A patch of exposed hydrocarbon bordered by charged side chains poses a double problem: a binder must cover the nonpolar surface closely while leaving each nearby charge with water or a partner. The target here, a protein adenylyltransferase, presented such a site to a nanobody (VHH). All structures were generated by a model, and every effect on binding was predicted by scoring them, not measured.

Target sequence: MMNMELEEIRRKLVELKPVMKGEFKVKTIGLFGSYIKGQEKEKSDLDILVEFEEPISLLKFIALENYLSDSLGVKVDLVEKSALKPRIGKHILKEVVNV

Starting nanobody: EVQLVESGGGLVQPGGSLTLSCAASGSIRRVLNMAWYRQAPGKKRELVAEITSSGSTAYMDSVKGRFTISRDNAKNSVYLQMNSLRAEDTAVYYCAALISYPDGIRKAHWGQGTLVTVSS

Computed backbone of the complex, before any changes:
Amino acid sequence: MMNMELEEIRRKLVELKPVMKGEFKVKTIGLFGSYIKGQEKEKSDLDILVEFEEPISLLKFIALENYLSDSLGVKVDLVEKSALKPRIGKHILKEVVNV
Amino acid sequence: EVQLVESGGGLVQPGGSLTLSCAASGSIRRVLNMAWYRQAPGKKRELVAEITSSGSTAYMDSVKGRFTISRDNAKNSVYLQMNSLRAEDTAVYYCAALISYPDGIRKAHWGQGTLVTVSS
């Protein structure tokens, strides 16, 4: 069962989906890492795993990471999963919570 | 552990030139796009120039014709040649890169920054 802070983050992400899909072409989004395990510390980054519908520029990638950090009030560590490499990051995929 | 390390900043007079360098190191499968950003005191960090893995470039309008971004893929390095420097170019310059890891995930990384001061 997710803690109350995680549920609030997840709710906010659902609210941000239209911007993520429309402006950033995000296909899927998930949470993983310390926030999922309830081990976050005062300055813990929020780990977010994304897939994109199409290749994204570094400028757009950074803009998305900043947008999420600003919107969620926590430093976001954005991670992209390559669609062309199944089974990469198996340990991350086992723990990810889809939004 | 991936690190980006910038160098080449310093104090220069208006009209002068500097070359910034940045090298990526660590457990890296591939360095994808690389870029230079800058942040002046009291201002937001802004993109200066970007270069793709294939070598395509883009520049902010105020630096076109004065700055040139280039890369050396064998050294996982990116460079910014800055000519005809102006006072408004004074900022901390940051290297950024999208890095592909051996396990196939990709993350953006930032360097620590290098200060460029243009003053008479």

Numbering runs sequentially along each chain, not by an antibody scheme. On the target's helical surface, Leu58, Leu59, Phe61 and Ile62 were covered by the binder's Asn33, Tyr37, Leu47, Leu98, Ala108 and Trp110, while binder Glu50 hydrogen-bonded to the backbone of target Leu58. The binder's CDR3 also reached a target strand bearing Asp77, Val79 and Glu80, and a loop bearing Ile88. This starting design served as the current lead until a variant scored above it.

## Trial 1: Leu98

The CDR3 substitution p.Leu98Ile was predicted to destabilize the complex severely. Leu98 had rested against the ring of target Phe61, and the variant could not be placed reliably. Isoleucine is just as large but branches nearer the backbone, which suggests that shape mattered here as well as hydrophobicity.

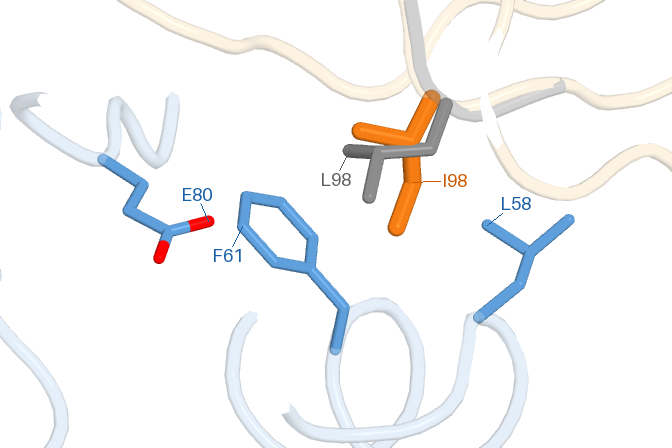
The p.Leu98Ile site, with the old side chain in gray, the new one in orange, and target Leu58, Phe61 and Glu80 in blue. Only one of the repeated predictions is pictured each time, with dashes for its possible hydrogen bonds; the description keeps to bonds found in a majority of the models.

## Trial 2: Asp103 and Ile105

With p.Asp103Ala + p.Ile105Arg, predicted affinity fell steeply. Asp103 had lain against target Ile88, and Ile105 against target Val79; no dependable binding mode remained. A charge facing valine was plausibly costly, although the two substitutions were not separated.

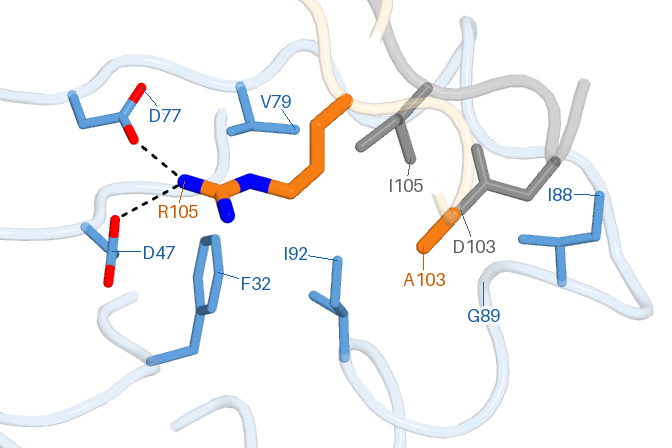
The p.Asp103Ala + p.Ile105Arg sites near target Val79, Ile88 and Ile92.

## Trial 3: Leu98 and Ala108

The pair p.Leu98Asn + p.Ala108Leu scored far below the current lead. Both original residues had contacted target Phe61, and the variant's placement was uncertain. Making one partner of that ring polar and the other bulkier could have spoiled the fit from either side.

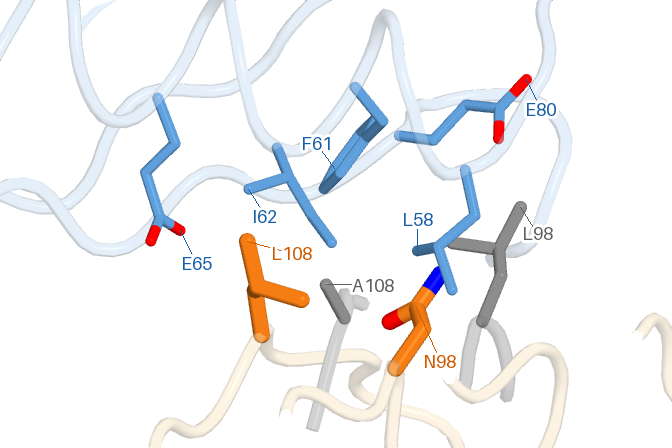
Target Leu58, Phe61 and Ile62 beside p.Leu98Asn + p.Ala108Leu.

## Trial 4: Asn33 and Lys107

Combining p.Asn33Phe + p.Lys107Ala was expected to reduce affinity greatly. Asn33 in CDR1 had touched target Leu58, while Lys107 in CDR3 had formed a salt bridge with target Asp77 and leaned on Val79. No convincing complex emerged. Alanine cannot supply that ion pair, and phenylalanine may also have crowded the helix.

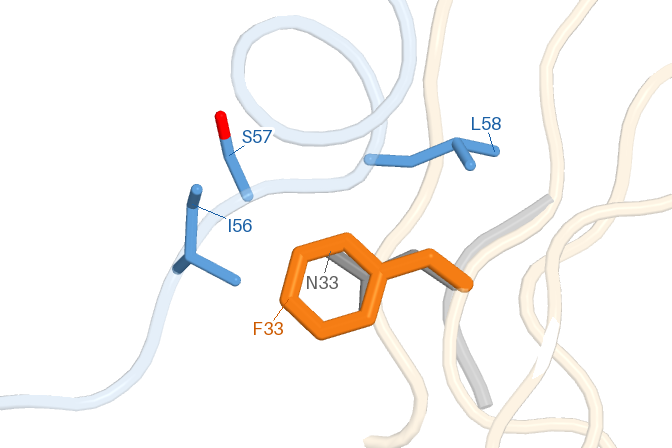
The p.Asn33Phe site, overlaid on the earlier design's pose, with target Ile56, Ser57 and Leu58.

## Trial 5: Arg29

In CDR1, p.Arg29Tyr was inferior by the score. Arg29 had made no lasting contact with the target, and the tyrosine variant lacked a trustworthy pose, so the contacts did not explain the loss.

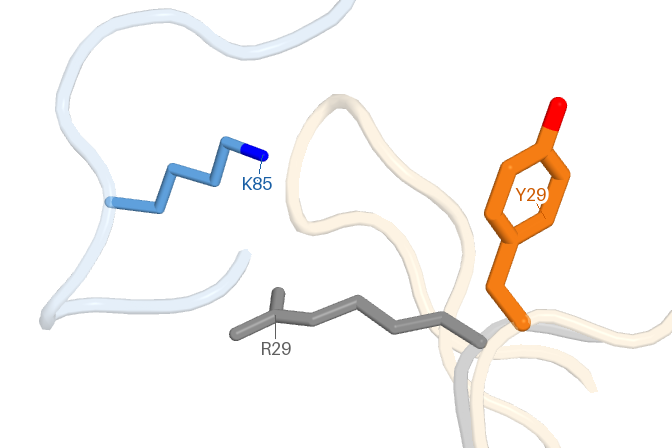
The p.Arg29Tyr site with target Lys85.

## Trial 6: Leu98 and Arg106

Predicted affinity fell sharply with p.Leu98Asp + p.Arg106Gly. Arg106 had held target Glu80 through packing, a salt bridge and a hydrogen bond between backbones. The variant could not be positioned with confidence. Glycine removed the positive side chain, while aspartate put a charge where leucine had covered target Phe61; either could have been responsible.

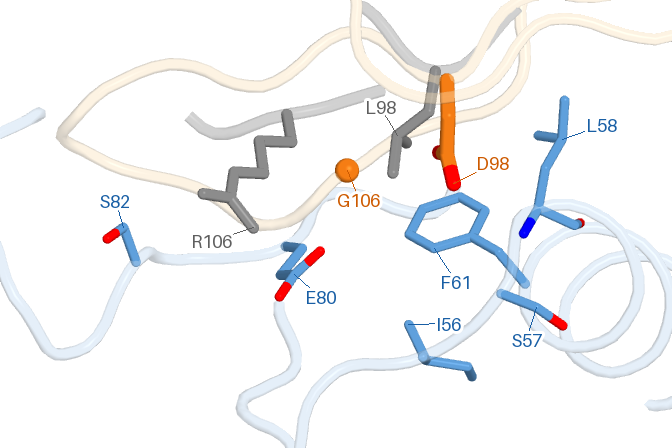
An overlay of p.Leu98Asp + p.Arg106Gly on the earlier design's pose, with target Phe61 and Glu80.

## Trial 7: Leu98 and Ala108

The variant p.Leu98Asp + p.Ala108Val was far inferior by the score. Both partners of target Phe61 were replaced, and the binding geometry became uncertain. Stripping water from a carboxylate beside an aromatic face is generally expensive, though valine's extra bulk may have contributed.

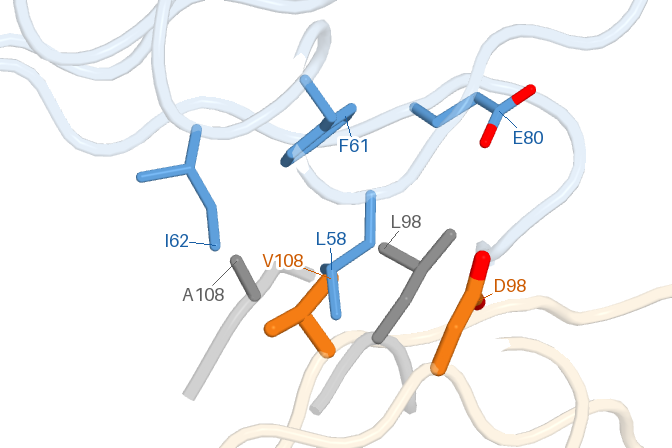
The p.Leu98Asp + p.Ala108Val sites with target Leu58, Phe61 and Ile62.

## Trial 8: Asp103 and Gly104

Together, p.Asp103Arg + p.Gly104Asp were predicted to destabilize the complex strongly. Asp103 had contacted target Ile88, and Gly104 had grazed target Glu80 and Ser82. With no reliable pose for the variant, the candidate causes included charge reversal, lost glycine flexibility and repulsion between the new aspartate and target Glu80.

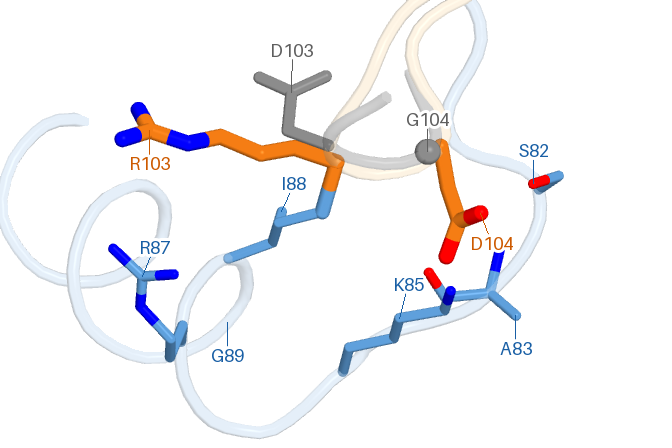
Target Ser82, Lys85, Arg87 and Ile88 around p.Asp103Arg + p.Gly104Asp.

## Trial 9: Arg29 and Ser53

With p.Arg29Leu + p.Ser53Pro, predicted affinity rose, and both substitutions entered the current lead. Neither position, in CDR1 and CDR2 respectively, touched the target steadily before or after. Elsewhere, binder Glu50 gained packing with target Leu58 and a hydrogen bond to the Leu59 backbone, and binder Ile105 reached target Ile92. Binder Asn33 and Asp103 lost their packing against target Leu58 and Ile88. The benefit was presumably indirect, perhaps through loop shape, and neither substitution could be credited alone.

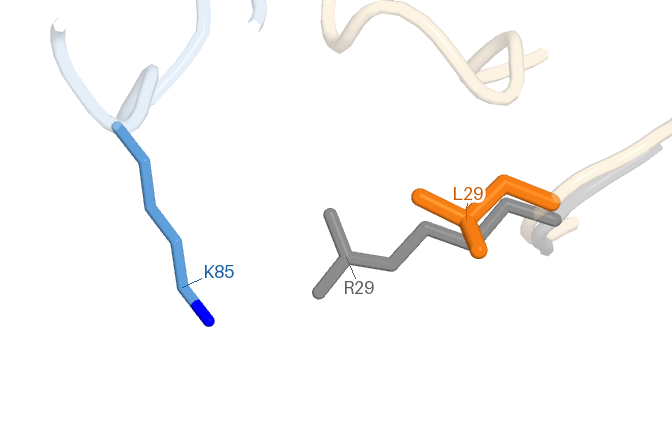
The p.Arg29Leu site with target Lys85.

## Trial 10: Ala96 and Lys107

The pair p.Ala96Ile + p.Lys107Asn scored far below the current lead. Ala96 had only brushed target Leu58 and Ile62, whereas Lys107 had paired with target Asp77. The variant found no well-defined pose, possibly because isoleucine lacked room or because neutral asparagine could not replace the salt bridge.

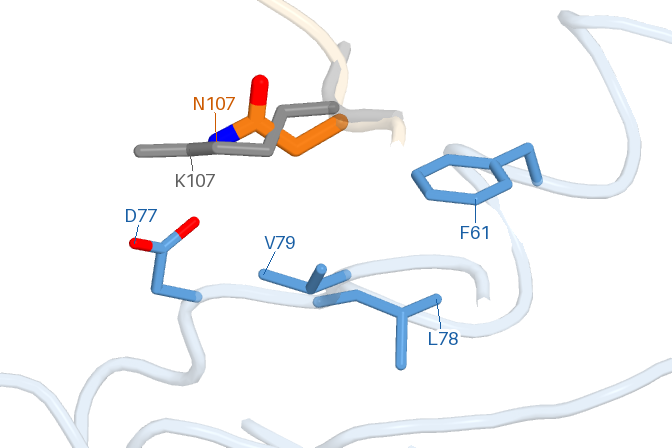
The p.Lys107Asn site beside target Phe61, Asp77 and Val79.

## Trial 11: Met34 and Asp103

Introducing p.Met34Gly + p.Asp103Asn was expected to reduce affinity. Binder position 34 stayed in marginal contact with target Leu58. Asn103 settled against target Ile88, which aspartate had only skimmed, and binder Asn33 regained target Leu58. However, binder Glu50 lost its bond to the target Leu59 backbone, and Ile105 lost target Ile92. This largely reversed the exchange in trial 9, suggesting that the lost contacts were the more valuable ones.

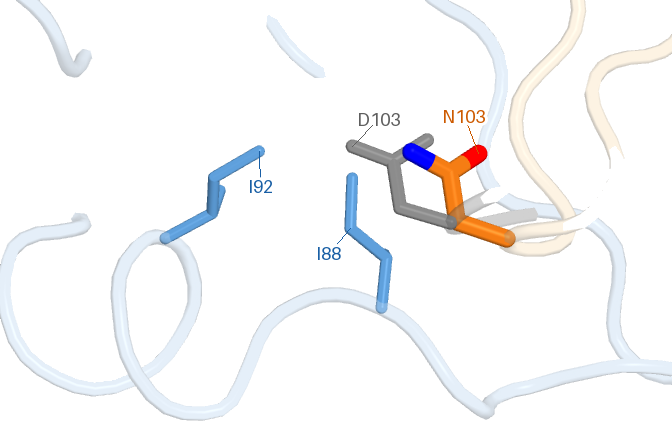
Target Ile88 and Ile92 near p.Asp103Asn.

## Trial 12: Asn33 and Ala35

In CDR1, p.Asn33Leu + p.Ala35Lys was much inferior by the score. Asn33 had lightly touched target Ile56, Ser57 and Leu58, and Ala35 had just reached Leu58. No secure pose was obtained. A long, charged lysine probably suited this nonpolar surface poorly, but its effect was not isolated.

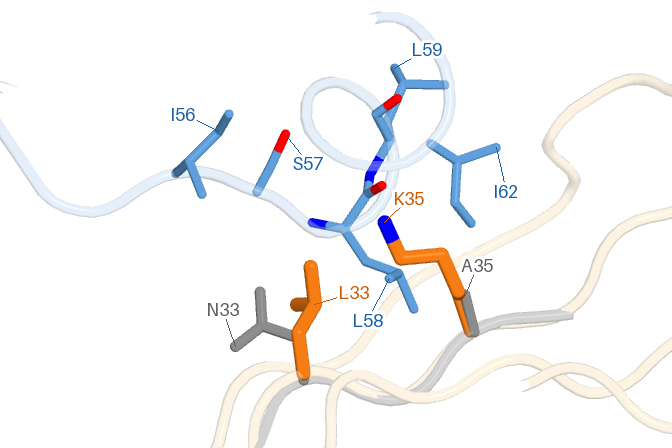
The p.Asn33Leu + p.Ala35Lys variant laid onto the earlier design's pose, with target Ser57, Leu58, Leu59 and Ile62.

## Trial 13: Gly104 and Ile105

Predicted affinity fell greatly with p.Gly104Ala + p.Ile105Gln. Ala104 formed a backbone hydrogen bond with target Ser82, which glycine had hardly reached, and Gln105 kept isoleucine's contacts with target Val79 and Ile92. The contacts alone therefore did not explain the loss. A polar amide between hydrocarbon side chains may have paid a desolvation cost, or alanine may have strained the loop.

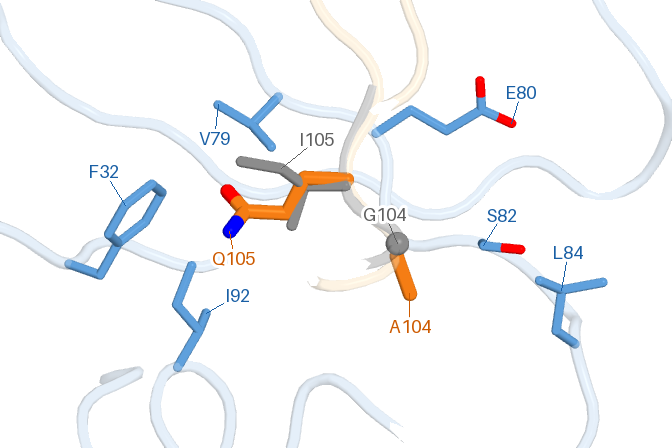
The p.Gly104Ala + p.Ile105Gln sites with target Val79, Ser82 and Ile92.

## Trial 14: Asp103

On its own, p.Asp103Phe was predicted to destabilize the complex severely. Aspartate had sat at the fringe of target Ile88 and Gly89, whereas phenylalanine pressed against Ile88. Added packing was evidently not enough. Every variant that replaced Asp103 scored lower, consistent with a preference for a small acidic residue, although only this trial isolated the position.

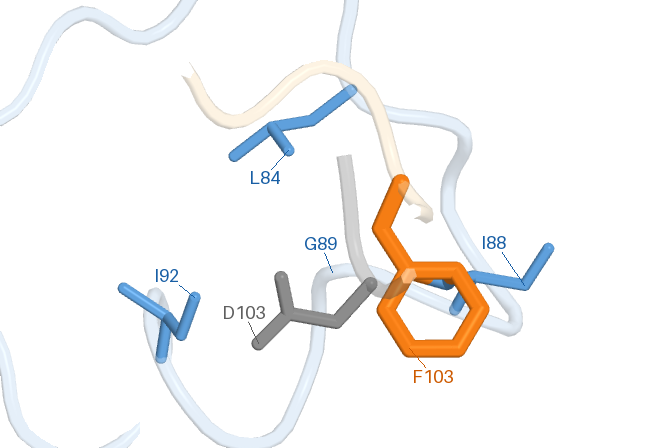
Target Leu84, Ile88, Gly89 and Ile92 around p.Asp103Phe.

## Trial 15: Leu98 and Arg106

The combination p.Leu98Phe + p.Arg106Asp scored far below the current lead. The original residues had engaged target Phe61 and Glu80, and the variant's orientation was unresolved. Aspartate would be expected to repel the glutamate that arginine had attracted, and phenylalanine may have overfilled leucine's space.

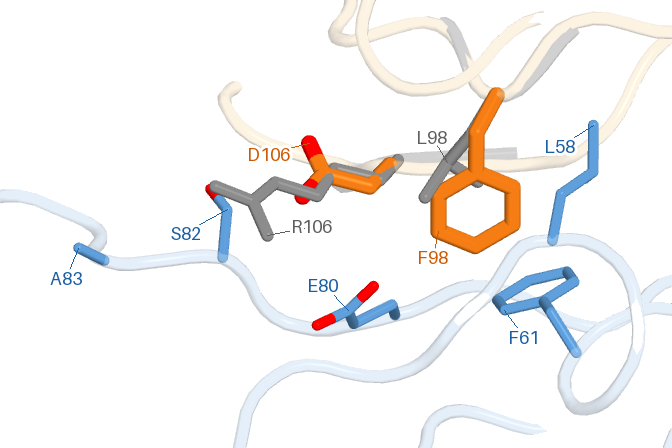
An overlay of p.Leu98Phe + p.Arg106Asp on the earlier design's pose, with target Leu58, Phe61 and Glu80.

## Trial 16: Ile105

The substitution p.Ile105Leu was expected to enhance affinity and was carried into the current lead. Isoleucine had contacted target Val79 and Ile92, while leucine packed only against Val79 in this model, so the contacts did not account for the gain. Moving the branch away from the backbone may have eased the fit while keeping the site nonpolar.

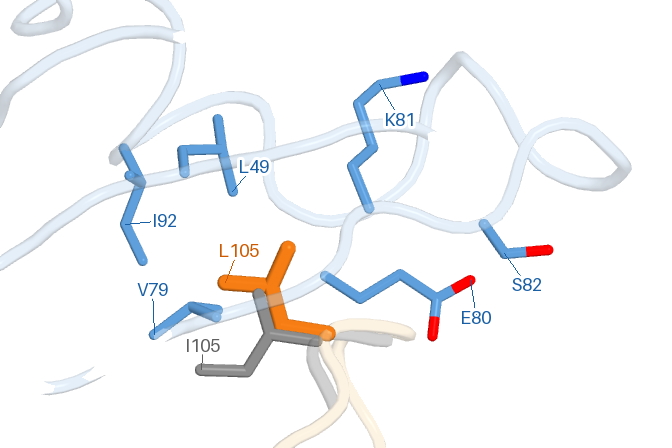
The p.Ile105Leu site among target Leu49, Val79, Lys81 and Ile92.

## Trial 17: Ala58 and Ser100

The variant p.Ala58Val + p.Ser100Glu was superior by the score and became the current lead. Binder position 58, in CDR2, made no persistent target contact with either side chain. Ser100 had made none either, but Glu100 formed a salt bridge with target Lys85. That ion pair offered a plausible explanation, although an indirect contribution from valine was not excluded.

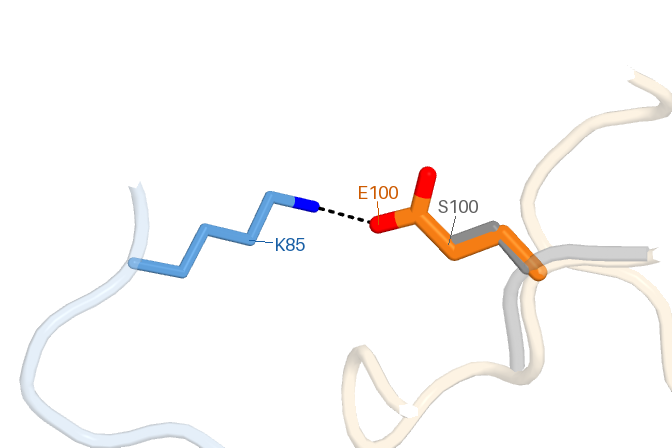
The p.Ser100Glu site with target Lys85.

## Trial 18: Lys107

With p.Lys107Val, predicted affinity fell steeply. Lysine had both paired with target Asp77 and lain against Val79, and without it no reliable complex was modelled. Valine offers hydrocarbon but neither reach nor charge. Alanine and asparagine had shared those deficits, supporting the inference that this position needed a long, positive side chain.

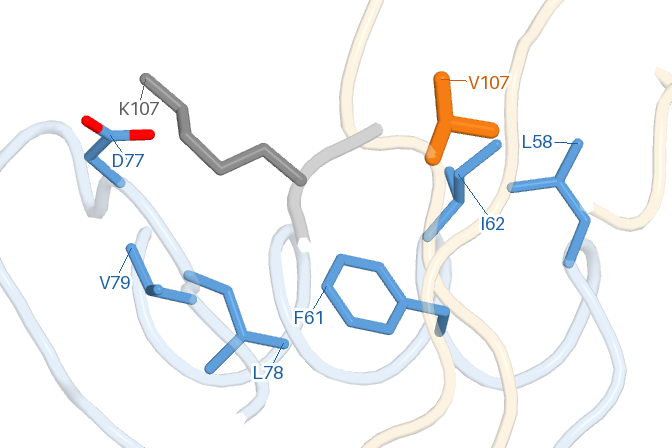
The p.Lys107Val variant laid onto the earlier design's pose, with target Phe61, Asp77 and Val79.

## Trial 19: Asn33 and Ala97

The pair p.Asn33Leu + p.Ala97Gly was predicted to destabilize the complex strongly. Leu33 packed against target Ser57 and Leu58, which asparagine had merely brushed, and binder position 97 stayed at the edge of Leu58. These contacts left the loss unexplained; glycine may have loosened the base of CDR3, or leucine may have fitted poorly.

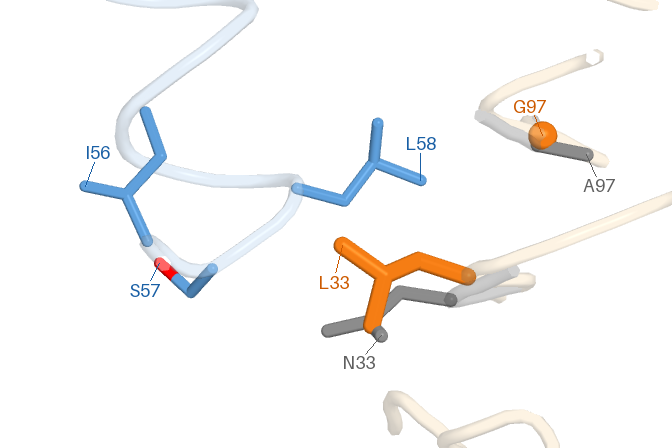
Target Ile56, Ser57 and Leu58 beside p.Asn33Leu + p.Ala97Gly.

## What the predictions favored

The best design overall came from trial 17 and scored far above the start, carrying p.Arg29Leu + p.Ser53Pro + p.Ala58Val + p.Ser100Glu + p.Ile105Leu.

Final nanobody: EVQLVESGGGLVQPGGSLTLSCAASGSILRVLNMAWYRQAPGKKRELVAEITPSGSTVYMDSVKGRFTISRDNAKNSVYLQMNSLRAEDTAVYYCAALIEYPDGLRKAHWGQGTLVTVSS

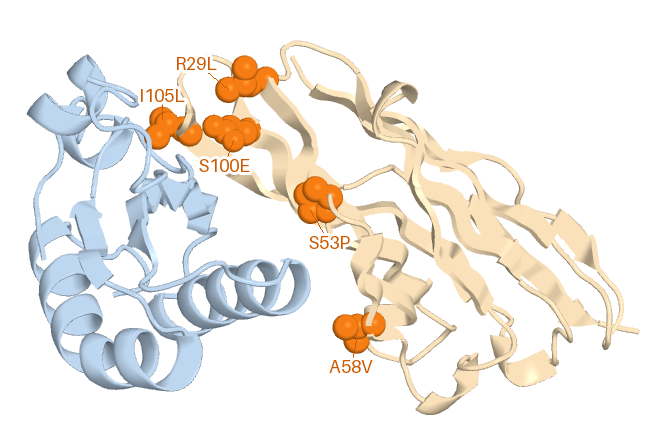
The whole final complex, with the target in pale blue, the binder in pale orange and side chains that differ from the start as orange spheres.

In this confidently modelled interface, the predictions favored close nonpolar cover of the target's helical patch: binder Leu98 and Ala108 on Phe61, Tyr37 and Trp110 on Ile62, and Leu47 on Leu59. Binder Glu50 complemented it with hydrogen bonds to the backbone of target Leu58 and Leu59.

Along the target's strand and loops, they favored matched charges, with binder Lys107 opposite Asp77, Arg106 opposite Glu80 and Glu100 opposite Lys85. Backbone hydrogen bonds joined binder Arg106 to target Glu80 and binder Asp103 to target Gly89. Leucine was preferred at binder position 105, where the final model nested it among target Val79, Lys81, Ile88 and Ile92. Binder Leu29, Pro53 and Val58 were retained without any individually demonstrated role.

Single substitutions in the binder argued against isoleucine at 98, valine at 107, phenylalanine at 103 and tyrosine at 29. Paired substitutions warned, less specifically, against polar residues at 98 or 105, loss of the positive charge at 106, and added bulk at 33, 35, 96, 104 or 108. Overall, the predictions favored matched shape and charge over simply adding contacts.